Designing a minibinder against a MoaD/ThiS family protein

A tryptophan on a beta strand is the landmark of this site on a MoaD/ThiS family protein from Streptosporangiales. The site also takes in charged and hydrophobic strand residues, nearby loops and a tail ending in two glycines. All structures here are computer models, and every effect on binding is predicted from them, not measured.

Target sequence: MATGKIRYWAAAKEAAGVAEETYEAVTLGELMTKITQNRADLAHVVRRCSFLVDGSPVGKRPHDDVVLGDGATVEVLPPFAGG

Starting minibinder, 94 residues: GLSAQQRRSLNNLLFMARANAETIARGLAEPRPDVRKLQRDLAFFATYIEVFEARIREVAADASDAERRFFERKLRRLKRLLRRYRRRIRRAAQ

A model of the two together, with the target as the first chain:
């Protein structure tokens, strides 16, 4: 079980209501499920977000295939208008 | 000194910030710059710089003096470039 920090930027921060929080998850998919439980606004925004794991873009990989190493920092970057 | 994971994370963020800066530079060089796209790219660049800065601070206690000076110098250069691009894009929007 990996523990780490997830950080929210721009519109994702507004939707999450916090700038960052700790997590326990094995994969990015598991993490996404946990952070969006009972957070409809965040769930909506996250569908359009890009993710970094320790600074490396996730890209188009299925989130369940993205394994989080212990201490991994996940960054949530929403799209910007027109981008 | 920084762990391999920490160094890789900072280097990845620096690379991504530079890539965003290059995208802005190319957009500004167009004969008719697309101001809306430039404004979006600028916002993304600013956010990557903030992410980079936050990571530098988070790992600072583990960094050697040389590592800290290296990454802080890179951060300062990116911030100067952000200010320059912000001014140029604002002017292009007038």
């Amino acid at each position: 079980m990996a523990t780490g920090k997830i950080r929210y930027w721009a519109a994702a921060k507004e939707a999450a209501g916090v700038a960052e929080e700790t997590y326990e998850a094995v994969t990015l998919g598991e993490l996404m499920t946990k952070i969006t439980q009972n957070r409809a606004d965040l769930a909506h925004v996250v569908r359009r977000c890009s993710f970094l794991v320790d600074g490396s873009p996730v890209g188009k990989r299925p989130h369940d295939d993205v394994v989080l190493g212990d201490g991994a920092t996940v960054e949530v970057l929403p799209p910007f208008a027109g981008g | 000194g920084l762990s391999a994971q920490q160094r890789r994370s900072l280097n990845n963020l620096l690379f991504m910030a530079r890539a965003n800066a290059e995208t802005i530079a190319r957009g500004l060089a167009e004969p008719r710059p697309d101001v809306r796209k430039l404004q979006r790219d600028l916002a993304f660049f600013a956010t990557y710089i903030e992410v980079f800065e936050a990571r530098i601070r988070e790992v600072a206690a583990d960094a050697s003096d040389a590592e800290r000076r290296f990454f802080e110098r890179k951060l300062r250069r990116l911030k100067r470039l952000l200010r320059r691009y912000r001014r140029r894009i604002r002017r292009a929007a007038q």

At the start, the binder's first helix lies along the target loop from D54 to P57. Its second helix runs from the target's tail, around F80, across L77 and W9 to K5 and R7. Each candidate is made from, and compared with, the current lead, meaning the best design so far.

The first candidate combines T47N, Y48R and E58L, for a large predicted loss. In the starting design, T47 rests on target W9, Y48 covers target L52 and L77, and E58 forms salt bridges with target K5 and R7. The candidate cannot be placed reliably, so lost packing and lost charge pairing are only plausible causes.

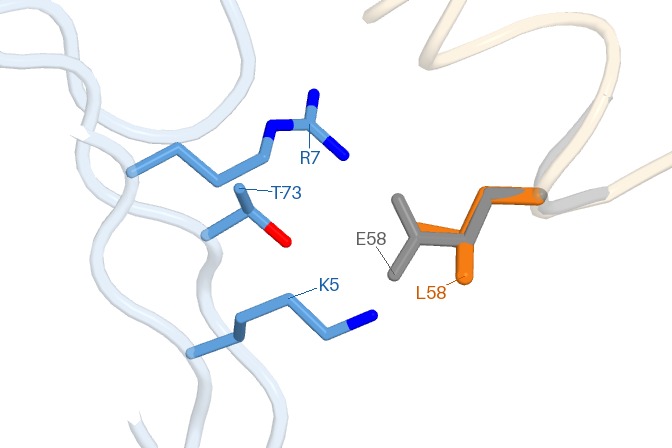
E58L laid onto the earlier pose near target K5, R7 and T73, with the old side chain gray, the new one orange and target residues blue. Only one of the repeated predictions is pictured each time, with dashes for its possible hydrogen bonds; the text follows the consensus of the predictions, so the two can differ.

V51M, in the second helix, brings a large predicted gain. Valine touches target W9 and E75; methionine keeps both and reaches L77, suggesting that a longer, flexible side chain fills this largely hydrophobic patch better. Binder Q39 also picks up the target's terminal glycines, while binder A54 slips off W9. This candidate becomes the current lead.

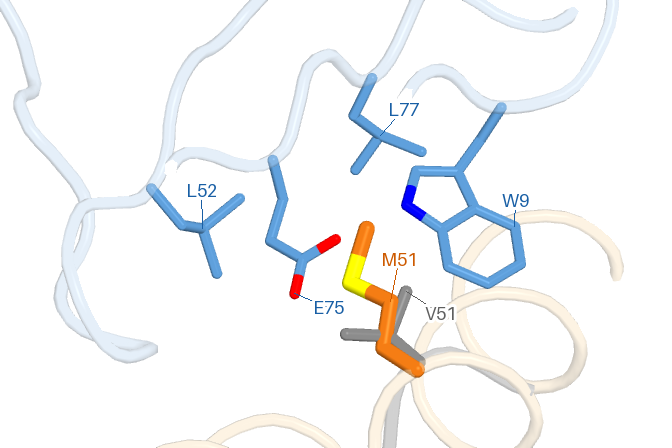
V51M among target W9, L52, E75 and L77.

Together, R36M, F44M and Y48R give a large predicted loss. Binder position 36 had little contact to lose, and M44 still lies against target L77 and F80. R48, however, gives up the tyrosine's packing on target L52 and L77, and binder Q39 leaves the tail. A charge probably suits those leucines poorly, though that swap is not isolated.

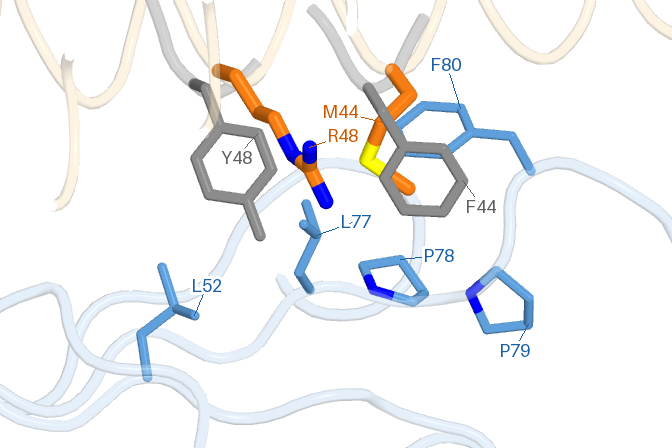
F44M and Y48R beside target L52, L77 and F80.

Q5Y alone produces a large predicted loss. On the first helix, glutamine hydrogen-bonds to target D54 and the backbone of D70, whereas tyrosine only grazes D54. The bulky ring apparently cannot reproduce the amide's bonding geometry.

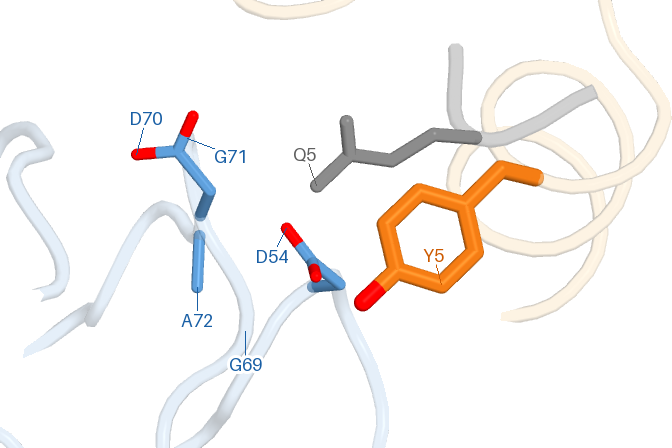
Q5Y near target D54 and D70.

With F44D, the result is a predicted loss. Phenylalanine sits against target L77 and F80, while aspartate meets P78 in a shifted pose. Binder F15 and M16 now reach F80, but binder Q5, S9 and N12 lose contacts with target D54. The ring therefore seems to help hold both helices in register.

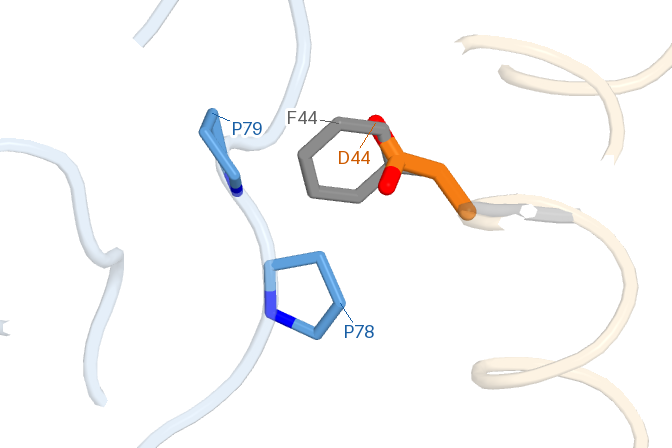
F44D near target P78 and P79, with the old binder laid onto the new pose.

Pairing F44D with E50G leads to a large predicted loss. Binder D44 finds no lasting partner, G50 hardly reaches the target W9 that glutamate leaned on, and Q39 releases the target's tail. Stripping away packing at W9 may compound the removal of the ring.

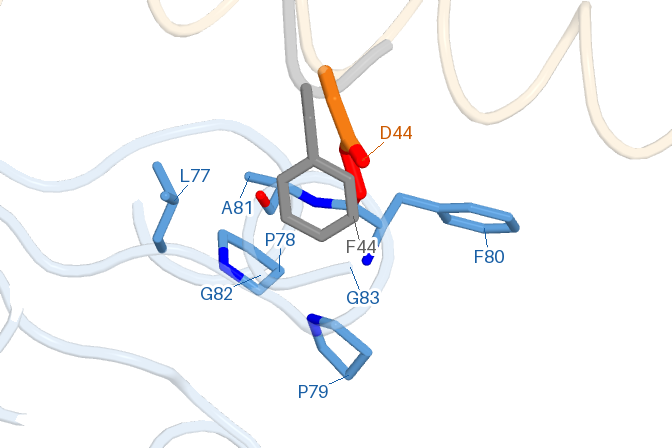
F44D beside target L77 and the tail through G83.

Q39D with E50I registers a large predicted loss. Aspartate drops glutamine's contacts with target G82 and G83, including a hydrogen bond to the backbone, while isoleucine still touches target W9. The shorter, acidic residue may suit the chain's end poorly, but either swap could be responsible.

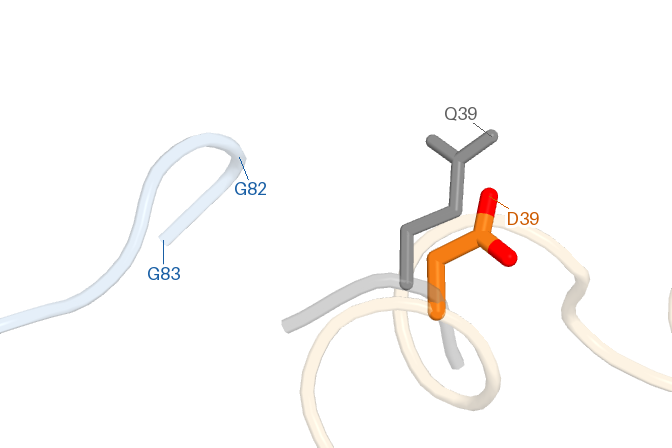
Q39D next to target G82 and G83.

The swap E58W comes out as a predicted loss. Tryptophan leans on target K5 but forfeits the salt bridges to K5 and R7. Added bulk seems a poor substitute for a polar partner at this basic patch.

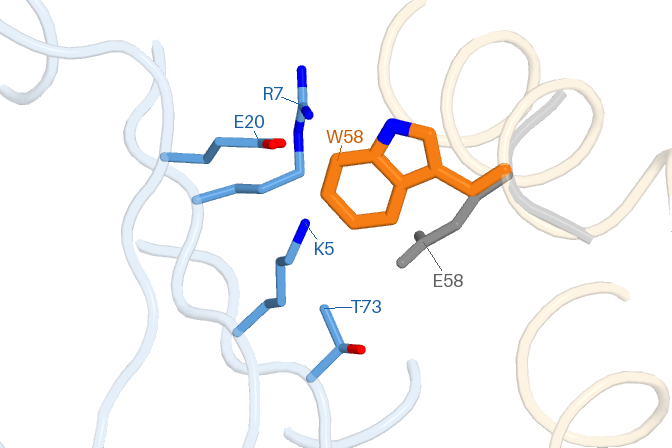
E58W with target K5, R7, E20 and T73.

L13I plus E58Q also yields a predicted loss. The beta-branched isoleucine largely withdraws from target G55, where leucine was seated. Glutamine trades the salt bridges for a hydrogen bond to target R7. The effects of these swaps cannot be separated here.

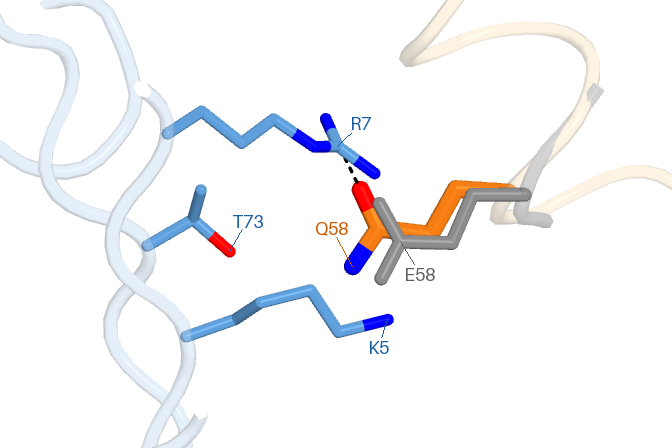
E58Q facing target K5, R7 and T73.

A candidate carrying R36G, F44W and E50D shows a predicted loss. Binder position 36 stays marginal, W44 still covers target L77 and F80, and D50 still meets target W9. These nearly unchanged contacts do not explain the result.

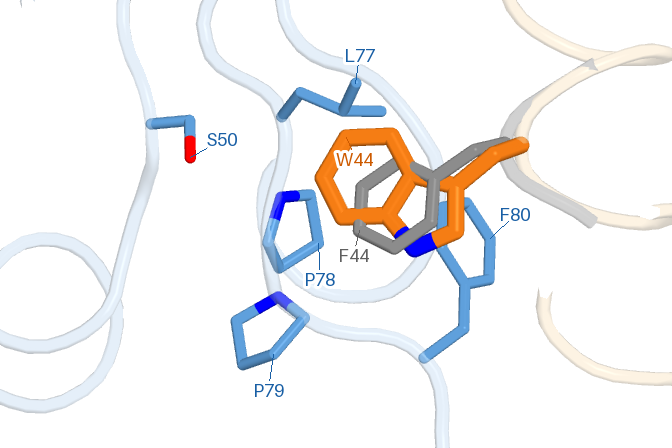
F44W against target L77, P78, P79 and F80.

Combining R55V and E58R incurs a large predicted loss. Binder R55 only brushed target R7 and T73, whereas E58 paired with target K5 and R7. No dependable pose emerges, but repulsion between the new arginine and that basic pair is a reasonable guess.

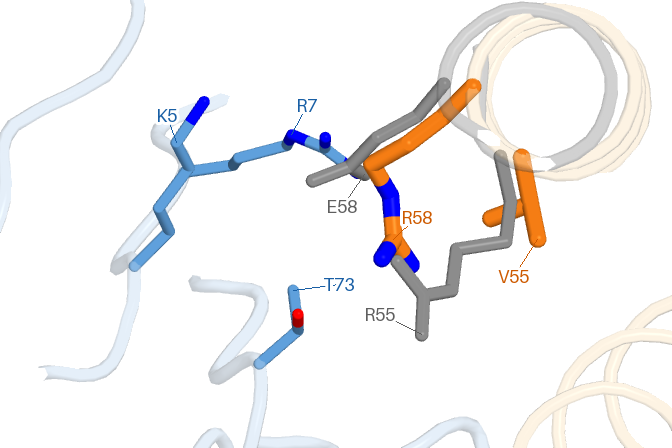
E58R and R55V near target K5, R7 and T73.

For M16F, Y48F and M51A, the outcome is a large predicted loss. In the current lead, M16 touches target P57, Y48 covers the target's leucines, and M51 spans target W9, E75 and L77. Alanine presumably leaves a gap, although the modelled placement is too uncertain to single out any swap.

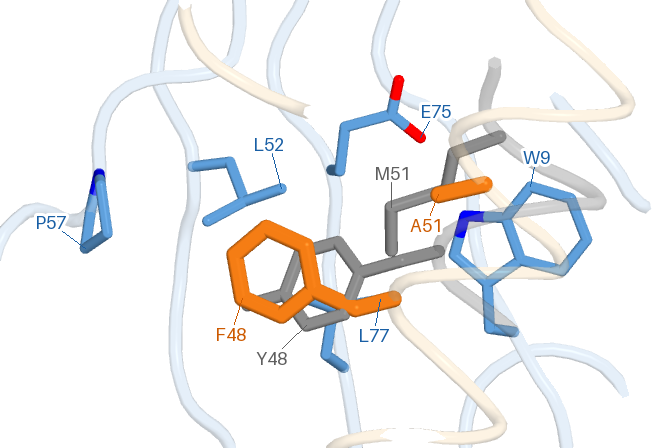
M51A and Y48F with target W9, L52, E75 and L77.

S9N, L13T and A43W add up to a large predicted loss. Binder N9 and W43 keep their predecessors' partners, target D54 and F80 respectively, but T13 scarcely reaches target G55. Binder N12 gains a hydrogen bond to target S56, while Q39 loses the tail. A looser fit at G55 and the tail may both contribute.

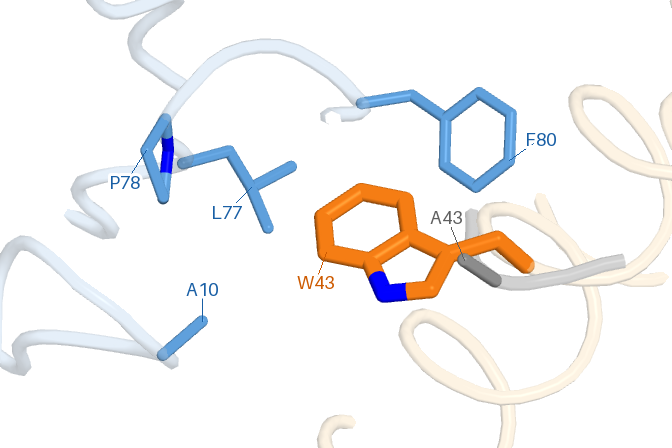
A43W near target A10, L77, P78 and F80.

Making N12Y and M16N in the first helix causes a large predicted loss. N12 had bonded to the backbone of target D54 and nestled against G55, while M16 covered target P57. The new arrangement is uncertain; tyrosine may crowd the loop, and asparagine offers proline less nonpolar surface.

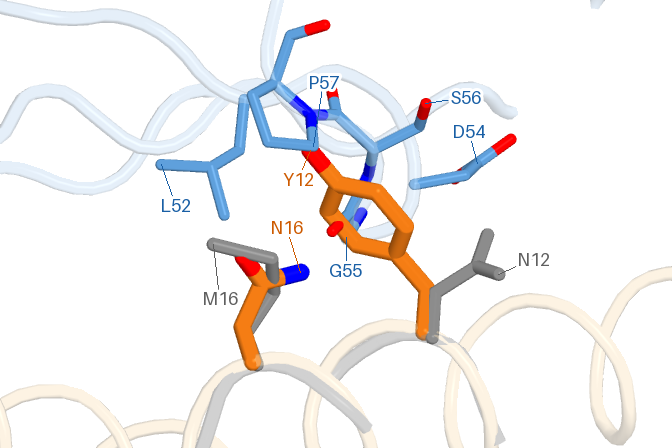
N12Y and M16N laid onto the earlier pose along target D54 to P57.

F44Y with E58Q delivers a large predicted gain. Tyrosine preserves the ring's packing on target L77 and F80 and adds a hydrogen bond to the F80 backbone. Glutamine gives up the salt bridges but lies against target R7 and hydrogen-bonds to R7 and T73. Binder T47 also reaches F80, while Q39 loses target G82. Since E58Q earlier accompanied a loss, tyrosine is the likelier contributor, but neither swap is tested alone. Both pass into the current lead.

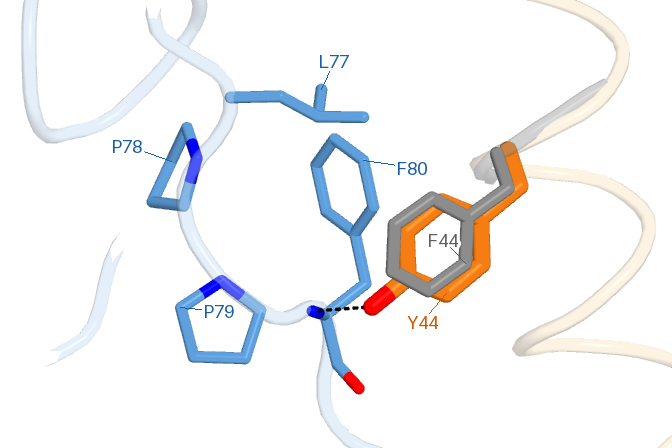
F44Y alongside target L77, P78, P79 and F80.

R36Q and Y44N return a large predicted loss. In the current lead, R36 lies along target G82 and G83, with a bond between the backbones, and Y44 holds target L77 and F80. The candidate has no trustworthy pose, though the outcome agrees with the other removals of this aromatic ring.

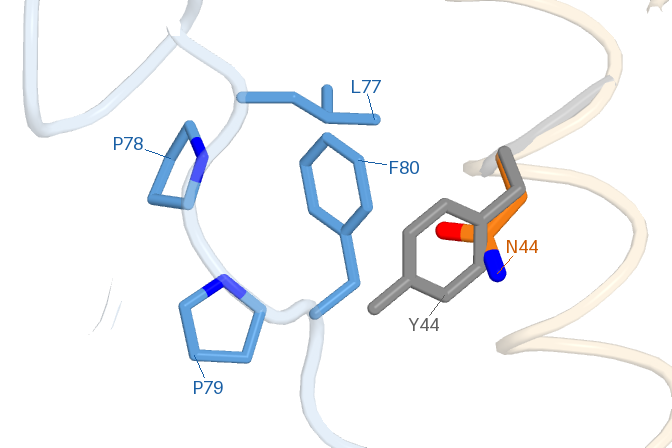
Y44N laid onto the earlier pose near target L77 and F80.

On its own, A43R means a large predicted loss. Alanine fits against target F80, and with arginine the complex cannot be modelled with confidence. That leaves no new contacts to explain the result.

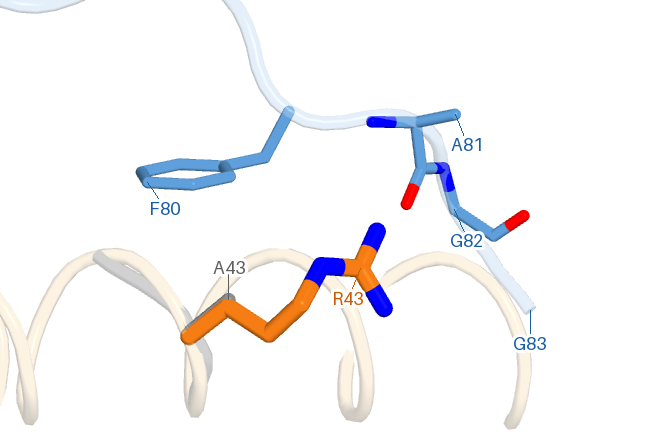
A43R laid onto the earlier pose beside target F80 to G83.

S9N by itself ends in a predicted loss. Like serine, asparagine touches target D54, and it adds a hydrogen bond to the G55 backbone. Farther away, binder Y44 gains target P79, but Q39 and Q58 lose their hydrogen bonds to target G83 and T73. The local bond may come at the expense of the wider fit.

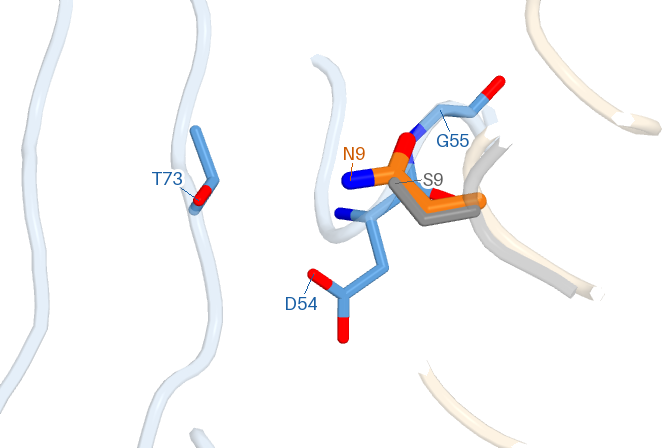
S9N with target D54, G55 and T73.

A43R, A54L and Q58E together make a predicted gain. R43 keeps alanine's contact with target F80 and bonds to the A81 backbone. L54 settles onto target R7 and W9, which alanine only skimmed. E58 trades glutamine's hydrogen bonds for salt bridges with target K5 and R7, despite lying near the like-charged target E20. Binder T47 loses contact with target L77. Because A43R alone was unfavorable, its companions probably either accommodate it or outweigh its cost. All three swaps are kept.

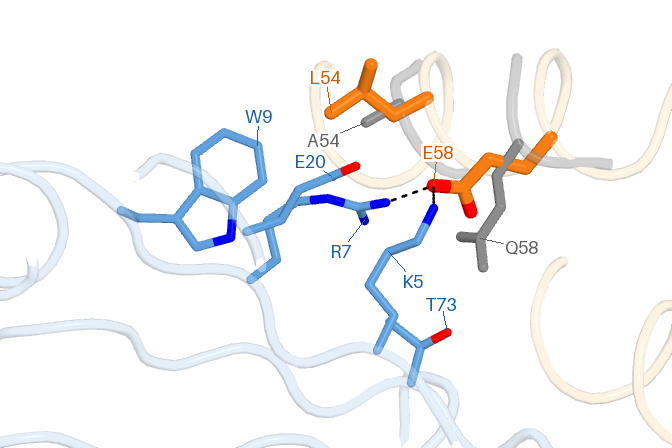
Q58E and A54L among target K5, R7, W9 and E20.

This candidate is the best overall, with a confidently modelled interface and a large predicted gain over the start. It carries A43R, F44Y, V51M and A54L, with position 58 back at its original glutamate.

Final sequence: GLSAQQRRSLNNLLFMARANAETIARGLAEPRPDVRKLQRDLRYFATYIEMFELRIREVAADASDAERRFFERKLRRLKRLLRRYRRRIRRAAQ

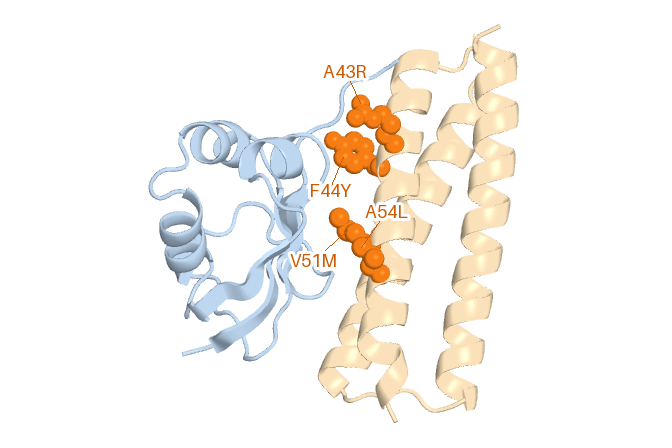
The final complex, with the target pale blue, the binder pale orange and side chains that differ from the start as orange spheres.

The predictions favor a binder whose second helix covers the hydrophobic stretch formed by target W9, L52, L77 and F80. The clearest preference is for a long, flexible nonpolar side chain, methionine, at binder position 51. Position 44 favors a ring of phenylalanine's size, ideally a tyrosine that also bonds to the tail's backbone, and every lead keeps Y48 over the leucines. Toward the target's basic K5 and R7, the favored designs carry glutamate or glutamine at 58, and the best adds leucine at 54. Arginine at 43 is supported only alongside L54 and E58.

At the edges, the predictions favor keeping binder Q5 and the small S9 against target D54, with less direct support for N12, L13 and M16 along that loop, Q39 at the tail and E50 on target W9. They argue against bulky aromatics at binder positions 5 and 58 and against aspartate at 44. On the evidence of combined swaps only, they also disfavor arginine at 48 or 58 and cutting 51 back to alanine.